User: Which surface of the Sporolactobacillus prophage pi2 protein 07 does this nanobody cover?
The target sequence is: MENVQIILNEKFLQAEVQKLIRAEMVWWHMDDLRAKTGKSQNWLKDNILYQPRFRKELETFTHFPESQGDKWCFIADKMEQFLKLHFRDIFVQEECKVRRLG
The starting nanobody is: QVQLVESGGGLVQAGGSLRLSCAASGSIRYPIAEGWYRQAPGKQRELVATISMFGRIKYADSVKGRFTISRDNAKNTVYLQMNSLKPEDTAVYYCRHLLDYGDDWLTYWGQGTQVTVSS

Co-folded model of the target and the binder:
Amino acid sequence: MENVQIILNEKFLQAEVQKLIRAEMVWWHMDDLRAKTGKSQNWLKDNILYQPRFRKELETFTHFPESQGDKWCFIADKMEQFLKLHFRDIFVQEECKVRRLG
Amino acid sequence: QVQLVESGGGLVQAGGSLRLSCAASGSIRYPIAEGWYRQAPGKQRELVATISMFGRIKYADSVKGRFTISRDNAKNTVYLQMNSLKPEDTAVYYCRHLLDYGDDWLTYWGQGTQVTVSS
């Protein structure tokens, strides 16, 4: 057994408890999706959430915010399945680019 | 910054048609919702038509079947085709865009274009 401190750090324990809680959640918000993927909000928008090719599938389990104060919401197990199914497509497809005027 | 330029308003006889355009320019990121609102003298501004990022369209009941909203993403332009116009459609028509810039959503309005329908 590796030498582990006899007294566990409270911050470490809180982080591990938060991981377990997130694993049992039915709905995720943006922060949960960021924690599960290790990606920033903008990366997720650019490469997944606002990608037209994923739109119809995402709409079946994602609430897209449409007004100020509205928040992203995902059905957790469906988003997890989506990420696993589309992993290759997400990383080998063209980058999501900010649309430009002019 | 985003600038909205409206065009296509004017004077038209009842039963006639007009097509409004709203061209957006500047630093656009993700247009969440785009639409048209109108305000008649002495009345509150009211929704006429909206189109969401995913193409969901809503119309005010008073214009259903007569007005059509559409979008040309290549030109960053939203249109309102107004057919079978009635004097009750007389108003200043405003274009509205709601844009996602990551941390904040920003709302932009055009200056408005007058539509006058004579009987």
């Amino acid at each position: 057994m590796e030498n582990v401190q006899i007294i566990l750090n409270e911050k470490f324990l809180q982080a591990e408890v938060q991981k377990l809680i997130r694993a049992e959640m039915v709905w995720w918000h943006m922060d949960d999706l960021r924690a599960k993927t290790g990606k920033s909000q903008n990366w997720l928008k650019d490469n997944i959430l606002y990608q037209p090719r994923f739109r119809k599938e995402l709409e079946t389990f994602t609430h897209f915010p449409e007004s100020q104060g509205d928040k992203w919401c995902f059905i957790a197990d469906k988003m997890e399945q989506f990420l696993k199914l589309h992993f290759r497509d997400i990383f080998v497809q063209e980058e999501c680019k900010v649309r430009r005027l002019g | 910054q985003v600038q909205l330029v409206e065009s296509g308003g004017g004077l038209v006889q009842a039963g006639g048609s007009l097509r409004l355009s709203c061209a957006a320019s500047g630093s656009i990121r993700y247009p969440i919702a785009e639409g048209w609102y109108r305000q008649a003298p002495g009345k509150q501004r009211e929704l006429v038509a909206t189109i969401s990022m995913f193409g969901r369209i809503k119309y005010a009941d008073s214009v259903k079947g007569r007005f059509t909203i559409s979008r040309d993403n290549a030109k960053n332009t939203v249109y309102l085709q107004m057919n079978s116009l009635k004097p009750e459609d007389t108003a200043v028509y405003y274009c509205r865009h709601l844009l996602d810039y990551g941390d904040d959503w920003l709302t932009y309005w055009g200056q408005g274009t007058q539509v006058t329908v004579s009987s």

Model: The modelled site spans target helix residues Q41, N42, K45, D46, Y50, R55 and E59, and loop residues F64 through Q68 and W72. The starting nanobody has no reliable pose, so its contacts are unknown. All structures and binding effects here come from computation, not from laboratory measurement. Numbering runs sequentially along each chain, without an antibody scheme.

User: Each trial is compared with the best design so far, the reference. Would R29F+Y30T+G102W, in the binder's CDR1 and CDR3, tighten or loosen the grip on the target?

Model: Loosen it, by prediction. The variant removes a charge and moves aromatic bulk around, but its pose is also uncertain, so no contact explains the loss.

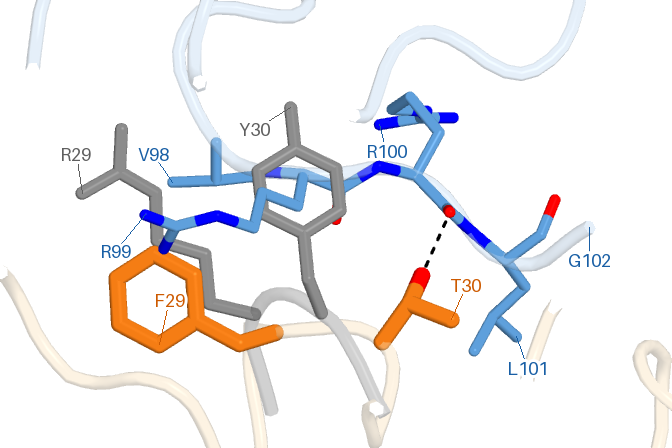
R29F and Y30T near target V98 to G102, with the old binder laid onto the new pose, old side chains gray, new ones orange and target residues blue. Only one of the repeated predictions is pictured each time, with dashes for its possible hydrogen bonds; some don't hold up in repeat predictions, and the text doesn't count them.

User: Is the I28G+I32N variant, which removes hydrophobic side chains from CDR1, predicted to bind more strongly?

Model: No, it appears to bind more weakly. Without a dependable pose, the cause stays open.

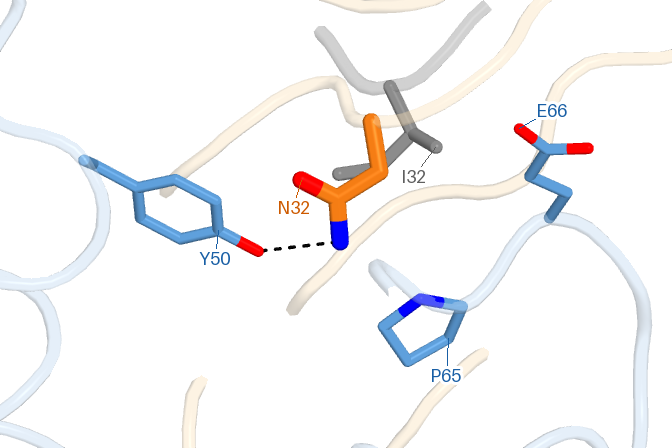
I32N with target Y50, P65 and E66.

User: Can G102L+D103G, in CDR3, out-bind the reference?

Model: No, it is predicted to fall short. Moving a glycine can change how a loop bends, but the pose is too uncertain to test that idea.

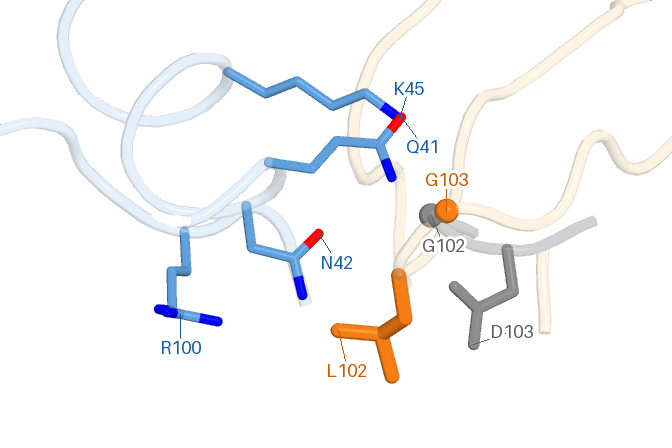
G102L and D103G with target Q41, N42, K45 and R100.

User: Y30W+D100K enlarges a CDR1 ring and reverses a CDR3 charge. Is it likely to be harmful to binding?

Model: Yes, likely harmful in the model. The placement remains unresolved, and neither mutation can be blamed individually.

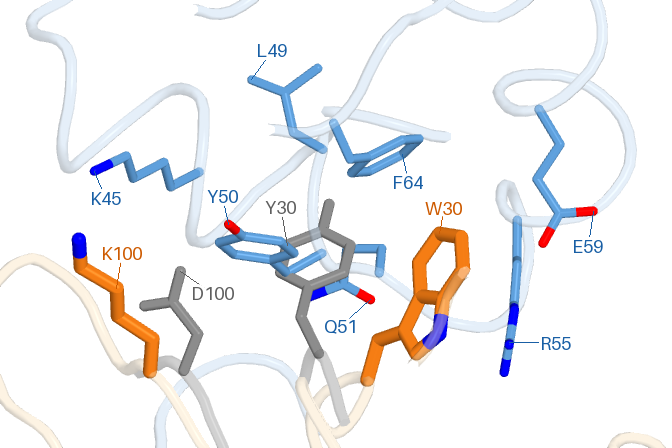
Y30W and D100K near target K45, Y50, R55 and F64, with the old binder laid onto the new pose.

User: Would Y30M alone tighten or loosen the grip?

Model: It is expected to loosen it. This suggests that the tyrosine's ring or hydroxyl is useful, though there is still no trustworthy pose. The starting design remains the reference.

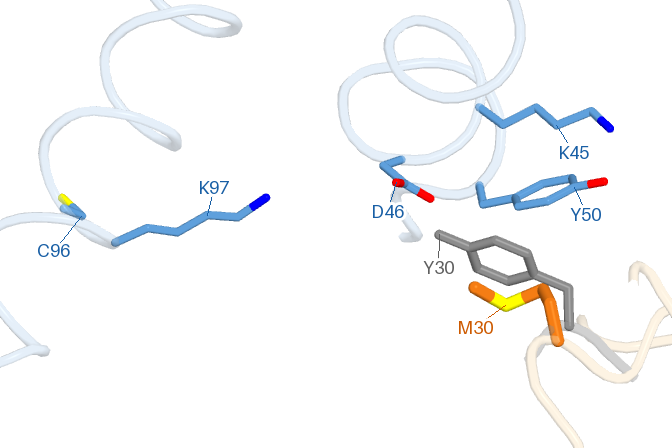
Y30M with target K45, D46, Y50, C96 and K97.

User: Y101Q+W105I replaces two CDR3 aromatics whose contacts are unknown. Is this variant predicted to bind more strongly?

Model: Yes, it appears to, and it becomes the reference. A credible pose emerges, with binder I105 resting against target P65 and Q68, while binder Q101 has no consistent partner. A compact, branched side chain may fit this loop better than tryptophan, although losing the tyrosine could also matter.

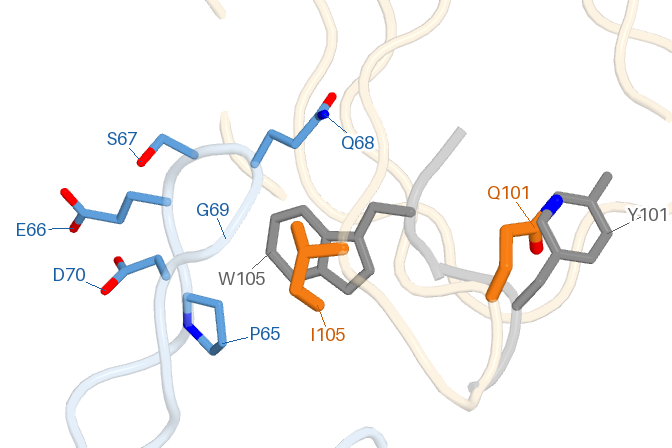
Y101Q and W105I with the target loop from P65 to D70.

User: In this reference, CDR2's R56 forms a salt bridge with target E59. In CDR3, L98 lies against target E66 and S67, and L106 grazes target Q68. Can R56K+L98G+L106P out-bind it?

Model: No, it is predicted to fall far short, and the pose becomes unreliable again. Glycine removes a side chain and proline restricts the backbone, so CDR3 may lose its shape. Lysine may also bridge less well than arginine. The trial cannot separate these effects.

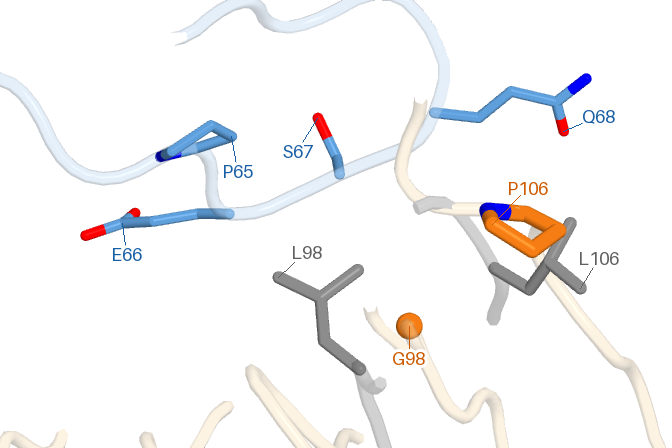
L98G and L106P with target P65, E66, S67 and Q68.

User: Binder I32 brushes target Y50 and P65, while S52 in CDR2 and L99 in CDR3 make no lasting contact. Is I32V+S52N+L99I likely to be harmful?

Model: No, likely beneficial by prediction, and all three carry forward. V32 lightly touches target Y50, P65 and E66, while N52 and I99 still lack steady partners.

CDR3 contacts shift instead. The backbone of binder D103 hydrogen-bonds to target K71, and binder D104 meets target Q68 and bonds to the G69 backbone. Binder L98 eases off target E66 and S67, and binder T107 loses its backbone bond to Q68. The gain may be indirect, with no single mutation earning the credit.

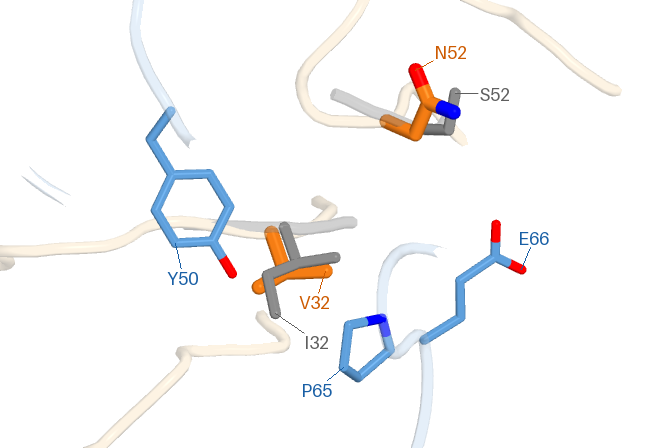
I32V and S52N with target Y50, P65 and E66.

User: Binder L98 now only skims target E66. Would L98N tighten or loosen the grip?

Model: Tighten it, the model says, making this the reference. N98 hydrogen-bonds to the backbone of target E66. Binder N52 also bonds to E66, and V32 settles against target Y50 and E66. Binder Y30 loses a bond to the target N42 backbone, and the D103–K71 and D104–Q68 contacts go too.

A small amide probably suits this spot because it can pair with exposed backbone, which neither leucine nor glycine can do through a side chain.

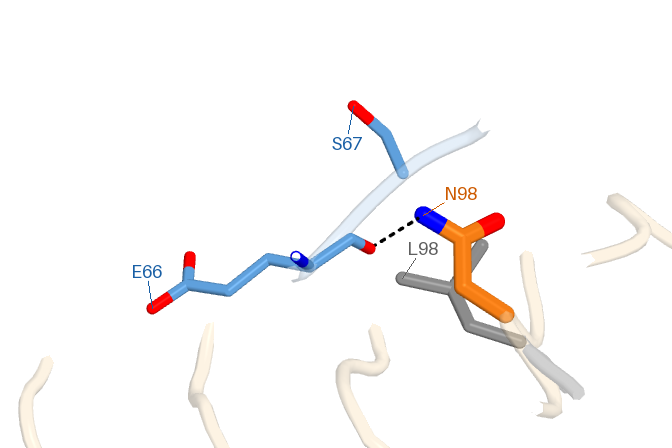
L98N with target E66 and S67.

User: CDR1's P31 has no steady contact, while CDR2's M53 sits against target Y50, R55 and F64. Is P31I+M53I predicted to bind more strongly?

Model: No, it appears comparable, so the reference stays. I31 finds no partner, and I53 keeps target Y50 and R55 but not F64. Another hydrophobic side chain seems adequate on this partly aromatic patch.

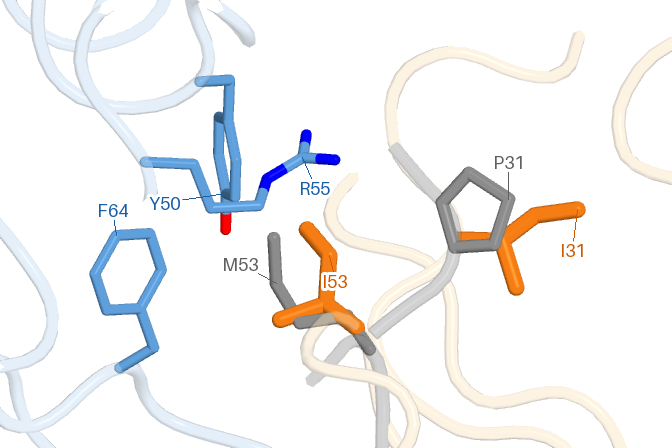
P31I and M53I with target Y50, R55 and F64.

User: Can P31I alone, at that non-contacting position, out-bind the reference?

Model: No, the prediction is a tie. I31 again has no regular contact. Binder N98 gains packing with target E66 and binder I105 with Q68, while binder M53 slips off target R55. Position 31 seems to contribute little, which also suggests that M53I was neutral in the previous trial.

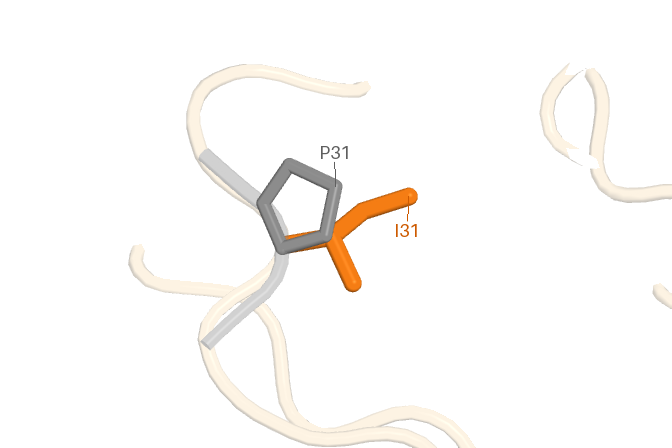
P31I, with no target residue close enough to be drawn.

User: Binder N52 presses against target E66 and hydrogen-bonds to it, and binder I105 covers target P65, E66 and S67. Is N52K+I105L likely to be harmful?

Model: Yes, it is computed to be harmful. K52 keeps the packing and forms a salt bridge with E66, and L105 covers the same loop residues. Binder D103 gains a hydrogen bond to target N42, but binder M53 loses target R55 and F64. Perhaps the longer lysine displaces its neighbour, or leucine fits less snugly. An added salt bridge does not guarantee an improvement.

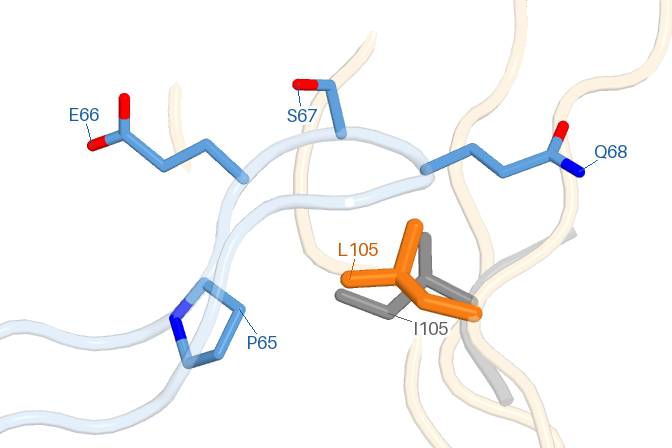
I105L with target P65, E66, S67 and Q68.

User: Would I105A, at the same position over target P65, E66 and S67, tighten or loosen the grip?

Model: It is predicted to loosen it greatly. A105 makes only glancing contact with target P65, S67 and Q68, and new packing between binder N98 and target E66 does not compensate. This mutation comes alone, so it is good evidence that position 105 matters, probably because alanine is too small to cover the loop.

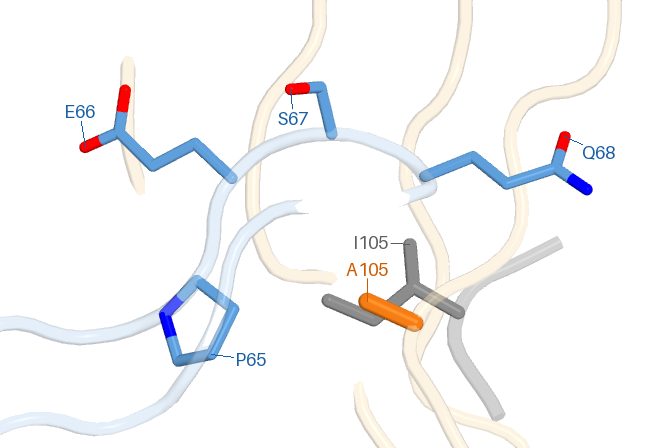
I105A with target P65, E66, S67 and Q68.

User: Binder M53 contacts target Y50, R55 and F64, and CDR2's I57 has no stable partner. Is M53I+I57T predicted to bind more strongly?

Model: No, it appears comparable. Here I53 keeps all of methionine's partners, T57 makes no steady contact, and binder R56 adds packing against target E59. Both substitutions seem tolerated.

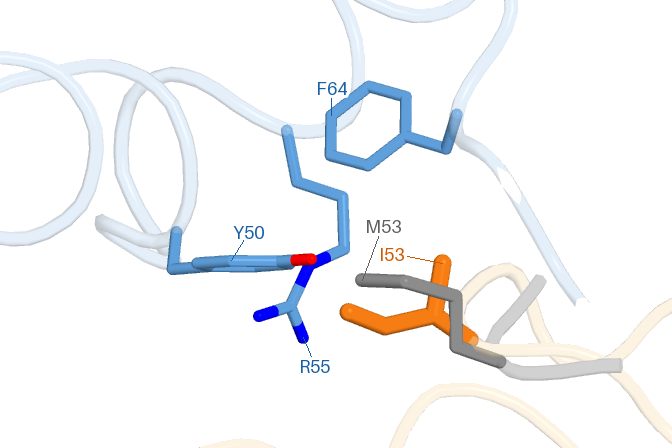
M53I with target Y50, R55 and F64.

User: CDR1's A33 just reaches target E66, with binder P31 and M53 placed as before. Can P31I+A33L+M53I out-bind the reference?

Model: No, it is expected to tie. L33 leans on target E66, but binder N52 loses its packing there, so one contact may simply replace another. I31 still lacks a partner, I53 meets target Y50 and R55 without F64, and binder R56 again packs against target E59.

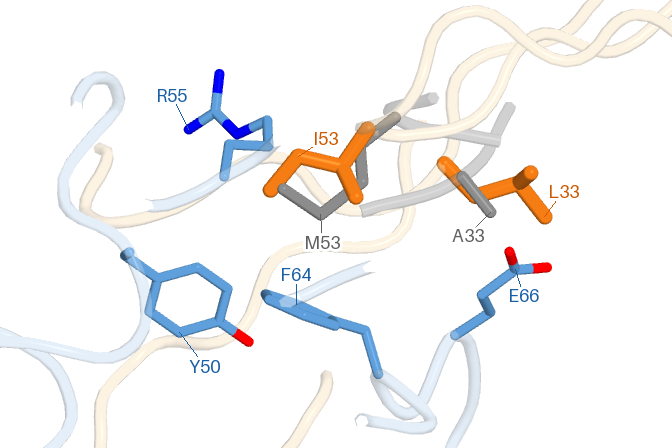
A33L and M53I with target Y50, R55, F64 and E66.

User: Binder Y30 hydrogen-bonds to target D46 and rests on target Y50, while binder D103 brushes target Q41 and N42. Is Y30R+D103S likely to be harmful?

Model: Yes, likely harmful in the prediction. R30 forms a salt bridge with D46 and still lies against Y50, and S103 lightly touches target Q41, N42 and K45. Binder A33 and N98 gain packing on target E66, and N98 on S67 as well. However, binder M53 loses target R55 and F64, and the backbone of binder G102 loses its bond to Q41.

Tyrosine's combination of ring and hydroxyl may suit position 30 best. That fits every replacement tried there, though only Y30M was isolated.

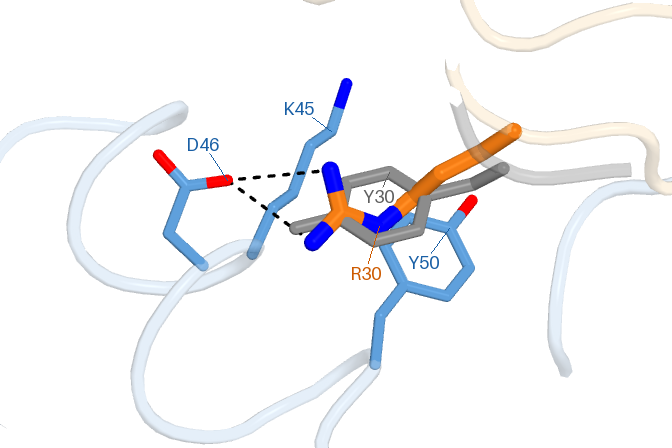
Y30R with target K45, D46 and Y50.

User: Which design is best overall?

Model: The one reached with L98N, carrying I32V+S52N+L98N+L99I+Y101Q+W105I. It is predicted to bind far better than the start, with a well-defined interface.
Its sequence is: QVQLVESGGGLVQAGGSLRLSCAASGSIRYPVAEGWYRQAPGKQRELVATINMFGRIKYADSVKGRFTISRDNAKNTVYLQMNSLKPEDTAVYYCRHNIDQGDDILTYWGQGTQVTVSS

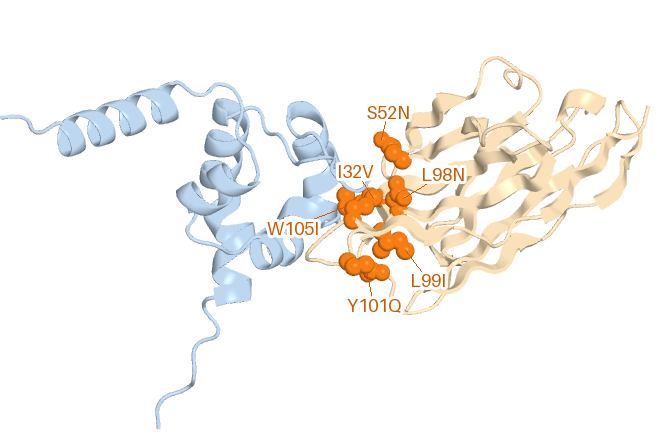
The whole final complex, with the target pale blue, the binder pale orange and side chains that differ from the start as orange spheres.

User: What does this target want from a binder?

Model: On the target's P65–S67 loop, the predictions favor a medium-sized, branched hydrophobic side chain at binder position 105, ideally isoleucine. They also favor small amides around target E66, with binder N98 bonding to its backbone and N52 alongside. Binder V32 spans target E66 and Y50.

The patch of target Y50, R55 and F64 takes methionine or isoleucine at binder 53, while binder F54 covers R55, E59 and F64. Binder Y30 offers a ring to target Y50 and a hydrogen bond to D46.

Complementary charges complete the modelled interface, though none was tested alone. Binder R29 pairs with target D46, R56 with E59, and D100 with K45, with D100 also bonding to target Y50. The backbone of binder G102 bonds to target Q41 and K45. Binder positions 31 and 57 look tolerant.

The predictions argue most clearly against shrinking I105 to alanine, and also against replacing Y30. More tentatively, since these mutations came in groups, they disfavor replacing G102, reversing the charge of D100, putting glycine at 98 or proline at 106, and trading existing hydrogen bonds for salt bridges from longer side chains.